# Side-chain substitutions in a minibinder against a Panicoideae dirigent protein

Target, a dirigent protein from Panicoideae (possibly a single domain): MASEKGAYFEISTVTMPQKEVRMTLYVHQVVSGAKKNQQVVVPKQPIGFGVIAANDWTVFDGTGTGANLVGNARGMHLCGAMNGETWNIYFDLIFNNGRFKGSSLKLLGSIGPAEGEWAIVGGTGEFSLAQGVVAYKKVQDSDGTNIRELKFRVFYTPLKA

Starting binder, 71 residues: HKKPSSMARFLALMFQSMLEDMEAAYEAMREAMEKGGPTEEQREQLEQMQEEIEEYREMLEDYIEENGLPR

Modelled complex:
């Protein structure tokens, strides 16, 4: 293995197998009421472009009464289009329960009116060096509550000490 | 006027929720100050909060009307 050393670094070449996980999760956005899980933190005049909301959205492994809470999508979303119609997302998806407990995925992208994709740009824990895509689709929209189905394709190389 | 979008509806709901929080914070501050009697500086702070709340309320009402949203 070729390597290069300096006073504060060592460079070497490595080869590591990649894993893929496919999973379907359901994220809940509640904008008002006793169970709301987001808050406008930067309001704007006029209402629209430049508004920022902080969010702590809940993530479940299904939609029925037997669904388990597996994590949270925490971060912010920004109304980043001048016409007020597009929201950019900056989420830390943290797994608090189940198979991936203690790991996270870093998500960037935008939310359109019904469906689209978000980029997986990194991760932590078992998801170290993660990349991939999340296909989202709104599956419920009533009374200030929004449920999106998230279909993940995560490519990652878990680091071993 | 144009047909309402789901994004406009949710943005209006988000602002309505923000206004409810601002009103609750205003009332909590007002009640706390009444126990000790507000200073002139505290009265000015409450007035500024109330003015801000009414400004956002007016903007939200305009937004709802401009986007053809219910209410």
């Amino acid at each position: 293995m070729a390597s290069e050393k300096g006073a504060y670094f060592e460079i070497s070449t490595v080869t590591m197998p990649q894993k893929e996980v496919r999973m379907t999760l359901y994220v809940h956005q509640v904008v008002s009421g006793a169970k709301k899980n987001q808050q406008v933190v930067v309001p704007k005049q006029p209402i629209g472009f430049g508004v920022i909301a902080a969010n702590d959205w809940t993530v479940f492994d299904g939609t029925g009464t037997g669904a388990n809470l597996v994590g949270n999508a925490r971060g912010m979303h920004l109304c980043g289009a001048m016409n007020g119609e597009t929201w950019n997302i900056y989420f830390d998806l943290i797994f608090n329960n189940g198979r991936f407990k203690g790991s996270s995925l870093k998500l960037l992208g935008s939310i359109g009116p019904a469906e689209g994709e978000w980029a997986i740009v990194g991760g932590t824990g078992e998801f170290s060096l993660a990349q991939g895509v999340v296909a989202y689709k709104k599956v419920q929209d009533s009374d200030g509550t929004n449920i999106r189905e998230l279909k993940f394709r995560v490519f990652y190389t878990p680091l071993k000490a | 006027h144009k047909k309402p979008s789901s994004m406009a509806r949710f943005l209006a709901l988000m602002f309505q929720s923000m206004l409810e929080d601002m009103e609750a914070a205003y009332e909590a501050m007002r009640e706390a100050m009444e126990k000790g009697g507000p200073t002139e500086e505290q009265r000015e702070q409450l007035e500024q909060m109330q003015e801000e709340i009414e400004e956002y309320r007016e903007m939200l009402e305009d937004y709802i009307e401009e986007n053809g949203l219910p209410r």

The site comprised target strands bearing Val40, Val51 and Trp87, bordered by loops carrying Val31, Lys36, Glu85 and the Pro43–Ile47 segment. Binder helix 1 lay across the strands, and helix 2 met the Pro43–Ile47 loop. All structures and effects on binding were computed, and none was measured. Each design was made by substituting residues in the running best and was compared with it.

## Helix 2 and the N-terminal half of helix 1

Glu55 to Gln probably made no difference to binding. In helix 2, the glutamate had only grazed target Gln45. The amide formed a hydrogen bond with it, without evident benefit.

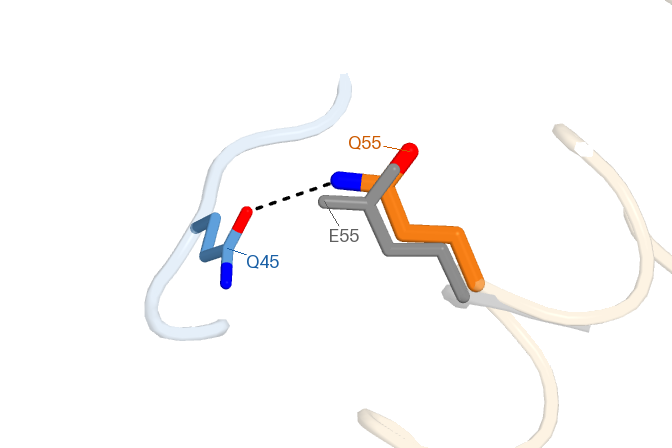
Glu55 to Gln beside target Gln45, with the old side chain gray, the new one orange and target residues blue. Here and below, any dashes link polar atoms that lie close in one sampled model; the description keeps to bonds found in a majority of the models.

For Glu47 to Arg, the predicted verdict was neutral. Neither side chain at this helix 2 position kept contact with the target, which probably explained why reversing the charge mattered so little.

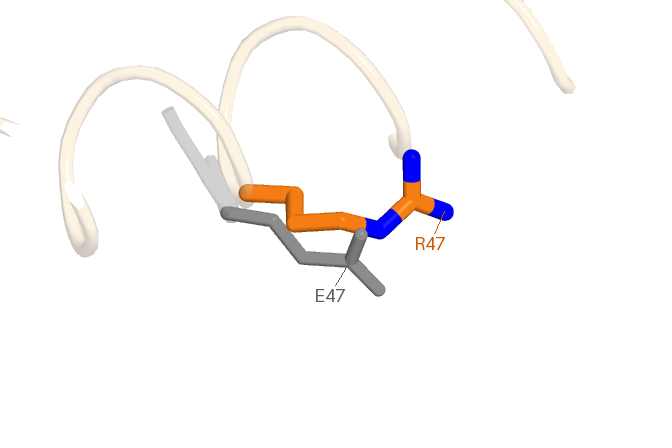
Glu47 to Arg, with no target residue near enough to draw.

After Glu55 to Ala, the binder was predicted to hold the target about as tightly as the running best did. Alanine, like glutamate, only brushed target Gln45, suggesting that this side chain contributed little.

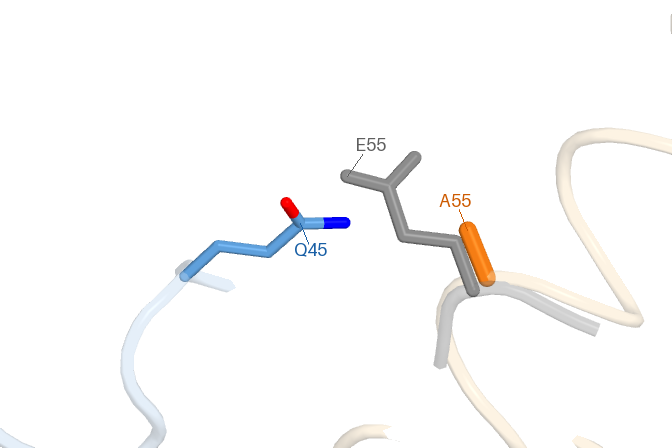
Glu55 to Ala beside target Gln45.

In the model, Met7 to Pro left binding no better or worse. Methionine, early in helix 1, had packed against target Glu85, Ile111 and Gly112; proline kept only Glu85. Binder Ser5 switched its hydrogen bonding from target Glu85 to Asp141, and binder Arg9 gained a salt bridge to target Asp143, possibly compensating.

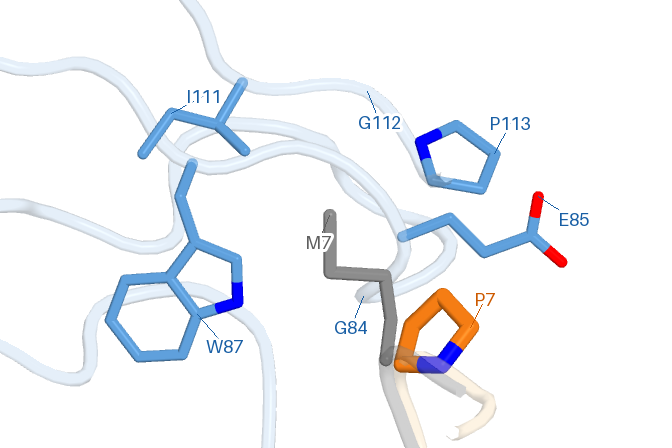
Met7 to Pro near target Glu85, Trp87, Ile111 and Gly112.

Introduced together, Leu13 to Phe, Glu55 to Pro and Leu60 to Met greatly loosened predicted binding. Binder Leu13 had rested on target Val31 and binder Leu60 on target Ile47, but the new complex could not be modelled reliably. Proline lacks the backbone NH needed within a helix and may have disrupted helix 2, although its effect was not isolated.

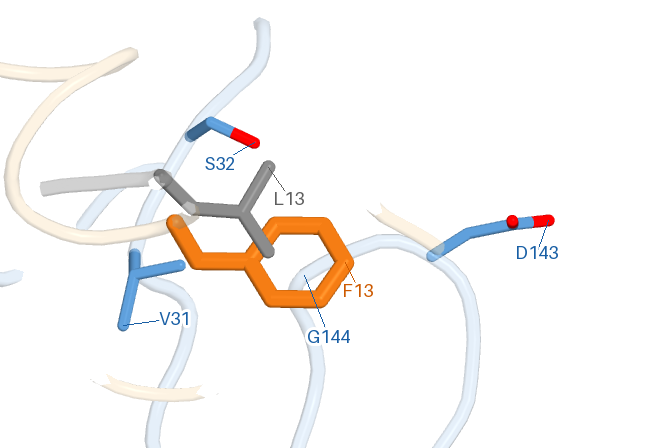
Leu13 to Phe near target Val31, Ser32, Asp143 and Gly144.

## Helix 2 at the Pro43–Ile47 loop, and helix 1 positions 7 and 13

Tyr56 to His probably impaired binding. The tyrosine in helix 2 had packed against target Pro43, which histidine scarcely reached. Aromatic faces pair well with proline rings, and the smaller, more polar imidazole presumably covered this one less effectively.

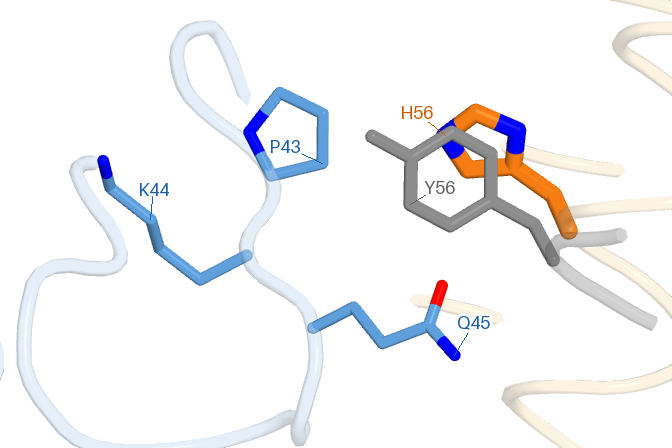
Tyr56 to His beside target Pro43, Lys44 and Gln45.

For Tyr56 to Trp, the computed verdict was a gain. The indole retained target Pro43 and extended to Lys44, although binder Met59 lost target Ile47 and binder Phe10 lost target Asp141. Taken with the histidine result, this suggested that the loop favored a broad aromatic surface. The design became the running best.

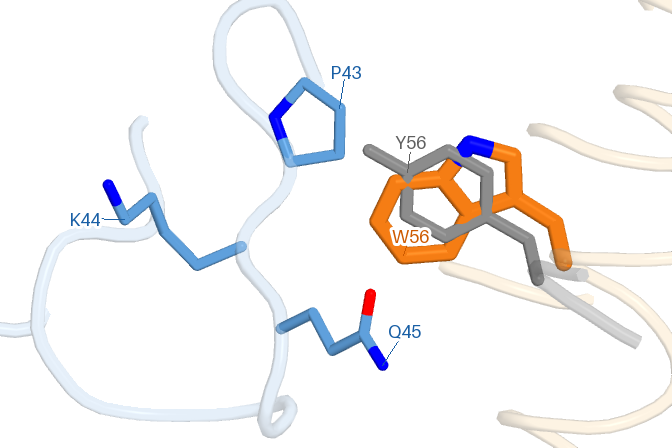
Tyr56 to Trp beside target Pro43, Lys44 and Gln45.

With Met7 to Val, Leu13 to Met and Leu60 to Ile, the binder was expected to hold on about as tightly as the running best. Val7 kept target Glu85 and Trp87 but lost Gly112, Met13 settled against target Gly144, and Ile60 touched target Ile47 as lightly as leucine had in the running best. Binder Trp56 lost target Lys44, so small gains and losses may have cancelled.

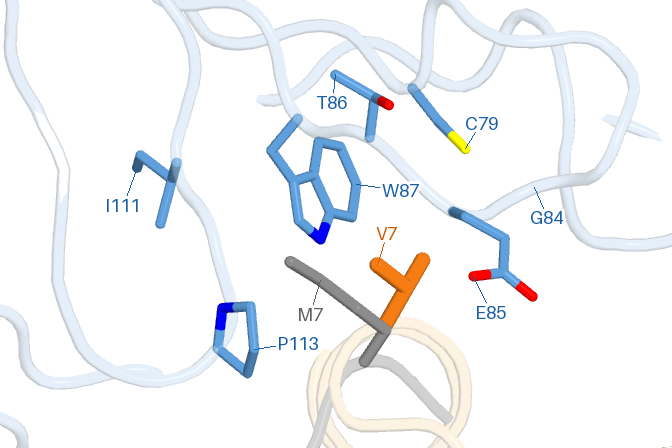
Met7 to Val near target Cys79, Glu85, Trp87 and Ile111.

Trp56 to Tyr, Met59 to His and Tyr63 to Glu appeared in the model to leave the binder far worse at binding. The original side chains had covered target Pro43, Lys44, Gln45 and Ile47, and no reliable bound arrangement emerged without them. Because the starting binder had accommodated Tyr56, the polar replacements at 59 and 63 probably contributed, but they were not tested separately.

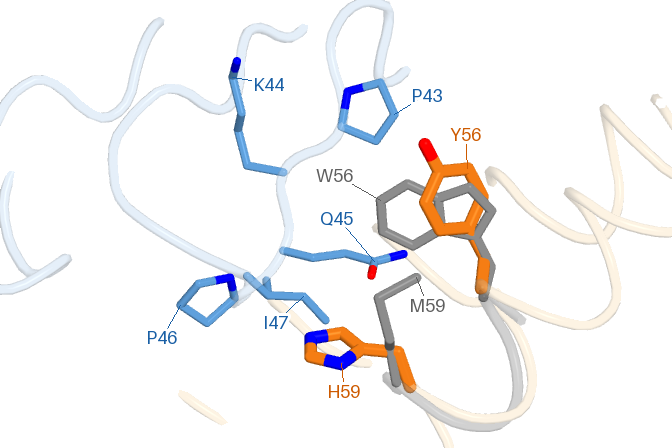
Trp56 to Tyr and Met59 to His along the target loop from Pro43 to Ile47.

## Helix 1 across the target strands

Placed in the running best, Phe10 to Arg preserved predicted binding. Phenylalanine had packed against target Gln29, Val31, His77 and Trp87. Arginine kept only Trp87 and brought its positive charge near target Lys138 and Arg148. The contacts did not explain why this was tolerated.

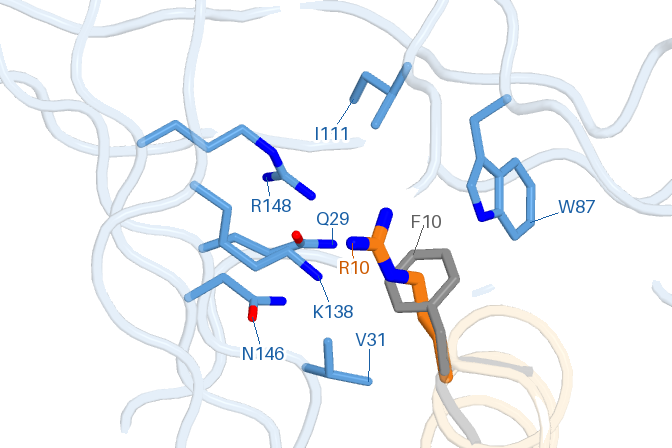
Phe10 to Arg among target Gln29, Val31, Trp87, Lys138 and Arg148.

Phe10 to Met, Met18 to Val and Leu60 to Tyr together probably impaired binding severely. Met10 retained only target Val31, the shorter Val18 kept target Val40 but lost Pro43, and Tyr60 made no persistent contact. Binder Leu11 also shifted from target Val51 to Gly48. Thinner packing across the site was a plausible cause, though no single substitution could be blamed.

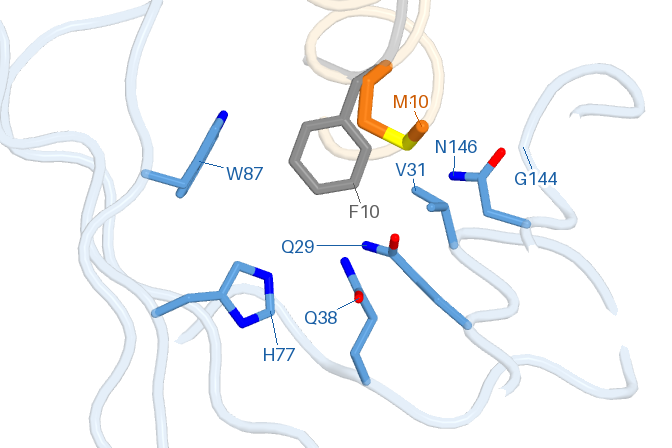
Phe10 to Met among target Gln29, Val31, His77 and Trp87.

For Ser17 to Met, the predicted verdict was a loss. Both residues packed against target Ser32, but methionine lacked the hydroxyl that had hydrogen-bonded to target Lys36. This loop therefore seemed to prefer a small polar partner.

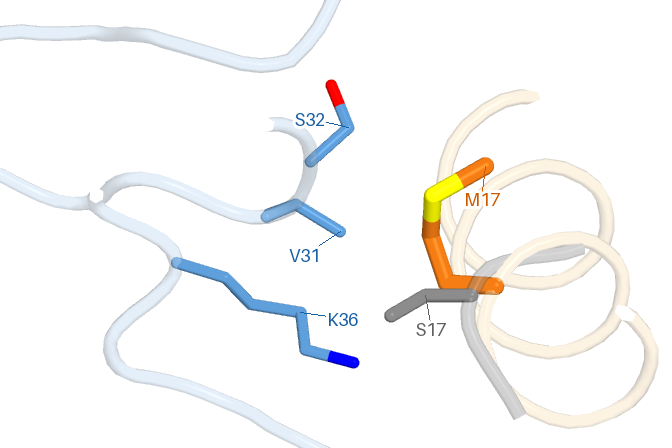
Ser17 to Met beside target Val31, Ser32 and Lys36.

After Phe10 to Tyr, the binder was predicted to grip the target more tightly than the running best did. The ring still packed against target Val31, His77 and Trp87, while the residue gained hydrogen bonds to target Gln29, Gln38 and His77. Since arginine had shed much of the ring's packing without penalty, the advantage probably lay in a hydroxyl placed among these polar side chains. Tyr10 was carried forward.

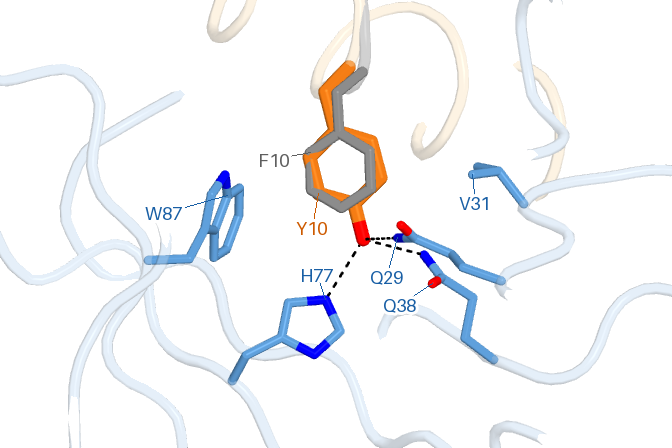
Phe10 to Tyr among target Gln29, Val31, Gln38, His77 and Trp87.

## The binder's N-terminal region and positions along both helices

In the model, Ser5 to Thr left binding essentially unchanged. Serine, in the loop preceding helix 1, had only skimmed target Glu85 in this running best, and threonine made no lasting contact, so little seemed to be at stake.

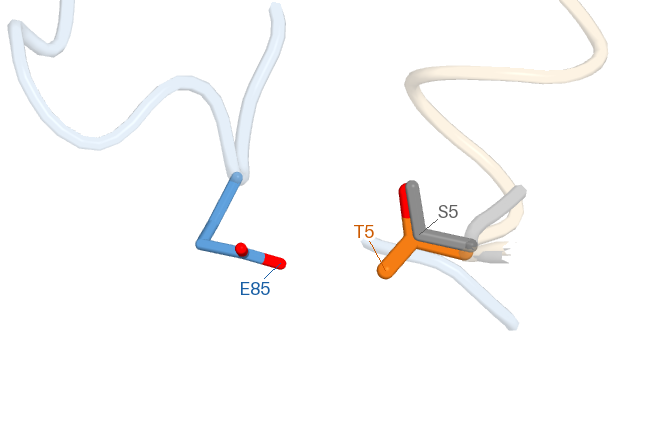
Ser5 to Thr near target Glu85.

Engineered into the running best, Met7 to Ala, Leu11 to Met and Arg71 to Asn tightened predicted binding. Ala7 kept target Glu85 but gave up Cys79, Thr86 and Trp87. Met11 retained leucine's contacts with target Ile47, Val51 and Trp87 and added Gly48 and Cys79, while binder Ser6 gained target Pro113. Position 71, at the C-terminus, had no steady contact before or after. The flexible Met11 may have filled hydrophobic space vacated at position 7, but no substitution was isolated. All three were carried forward.

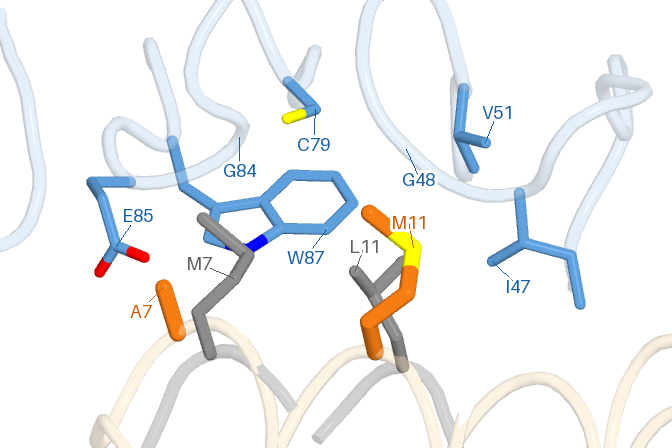
Leu11 to Met and Met7 to Ala near target Ile47, Gly48, Val51, Cys79, Glu85 and Trp87.

Ser5 to Thr, Leu13 to Met and Met14 to Leu probably had no net effect on binding. Leu14 reproduced methionine's packing against target Val40, Ala53 and Trp87, suggesting that either aliphatic side chain suited this patch. Met13 made firmer contact with target Val31, and Thr5 packed against target Glu85 where serine now formed a hydrogen bond.

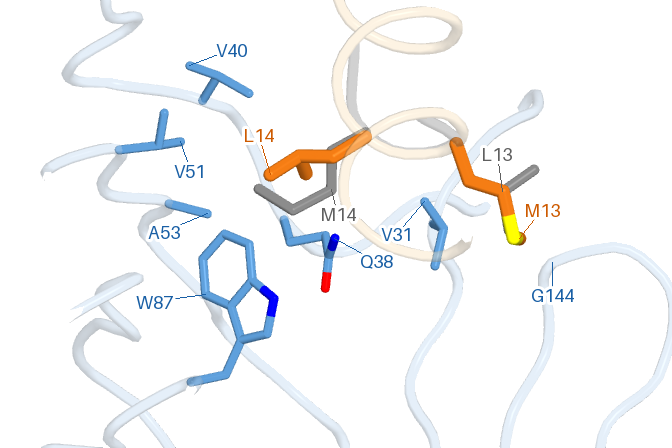
Met14 to Leu and Leu13 to Met near target Val31, Val40, Ala53 and Trp87.

For Ser5 to Thr alone, now in the Ala7 and Met11 background, the computed verdict was neutral. Packing again replaced the hydrogen bond to target Glu85, implying that this bond was dispensable.

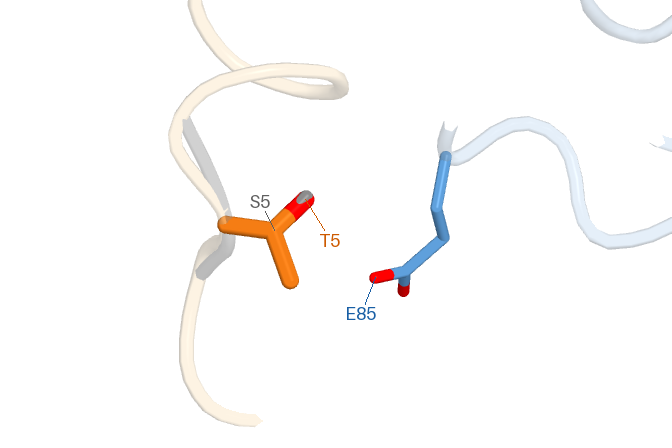
Ser5 to Thr beside target Glu85.

After Gln42 to Asp, the binder was expected to hold on about as tightly as the running best. Neither residue at this helix 2 position engaged the target consistently, so the added charge presumably went unfelt.

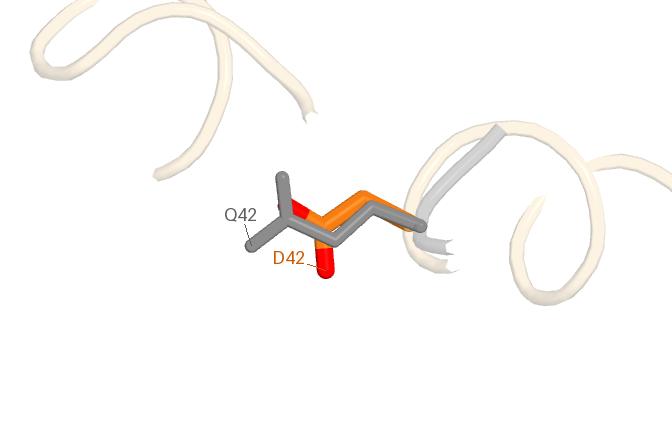
Gln42 to Asp, with no target residue close enough to show.

Ser5 to Thr, Leu13 to Met and Leu19 to Ile appeared in the model to leave binding no better or worse. Thr5 both hydrogen-bonded to and packed against target Glu85, Met13 rested on target Gly144, which leucine had only grazed, and position 19 remained without a steady partner. These edge contacts apparently added little.

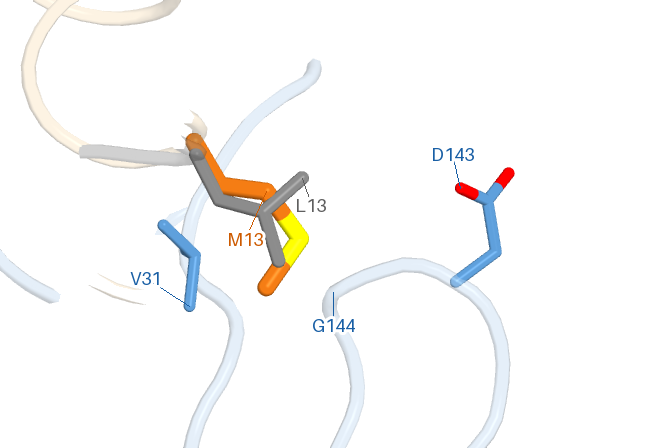
Leu13 to Met near target Val31, Asp143 and Gly144.

## The interface as a whole

The best design carried Met7 to Ala, Phe10 to Tyr, Leu11 to Met, Tyr56 to Trp and Arg71 to Asn. Its interface was modelled with confidence, and it was predicted to bind far better than the starting binder.

Final sequence: HKKPSSAARYMALMFQSMLEDMEAAYEAMREAMEKGGPTEEQREQLEQMQEEIEEWREMLEDYIEENGLPN

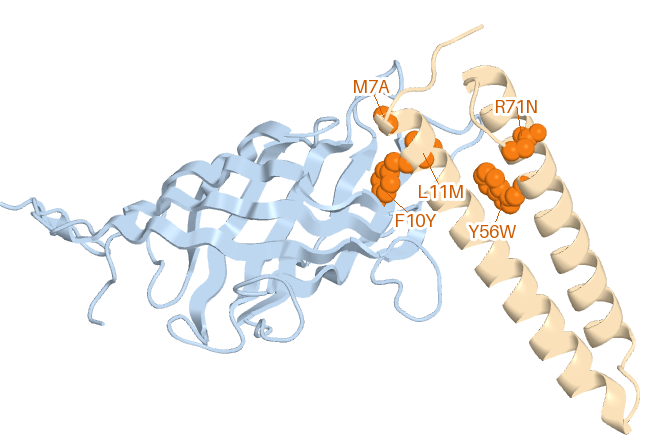
The final complex, with the target pale blue, the binder pale orange and side chains that differ from the start shown as orange spheres.

The predictions favored a hydrophobic helix 1 face with well-placed polar groups. At binder position 10, tyrosine combined packing on target Trp87 with hydrogen bonds to Gln29, Gln38 and His77. Binder Met11, favored in combination with Ala7, and Met14, for which leucine also served, covered the nonpolar surface around target Val40, Val51 and Trp87. Binder Phe15 and Met18 extended this packing to target Pro43. Target Lys36 was met by a hydrogen bond from binder Ser17 and a salt bridge from binder Asp21, which was never varied.

On helix 2, the predictions favored a large aromatic residue at 56, with Met59, Leu60 and Tyr63 lining the target loop at Gln45 and Ile47. Binder positions 5, 42 and 47 were indifferent to the substitutions tried, and 55 accepted Gln or Ala. The models argued against histidine at 56 and methionine at 17. On evidence from combined substitutions only, they also discouraged proline within helix 2, polar replacements at 59 and 63, and reduced packing at 10 and 18 together.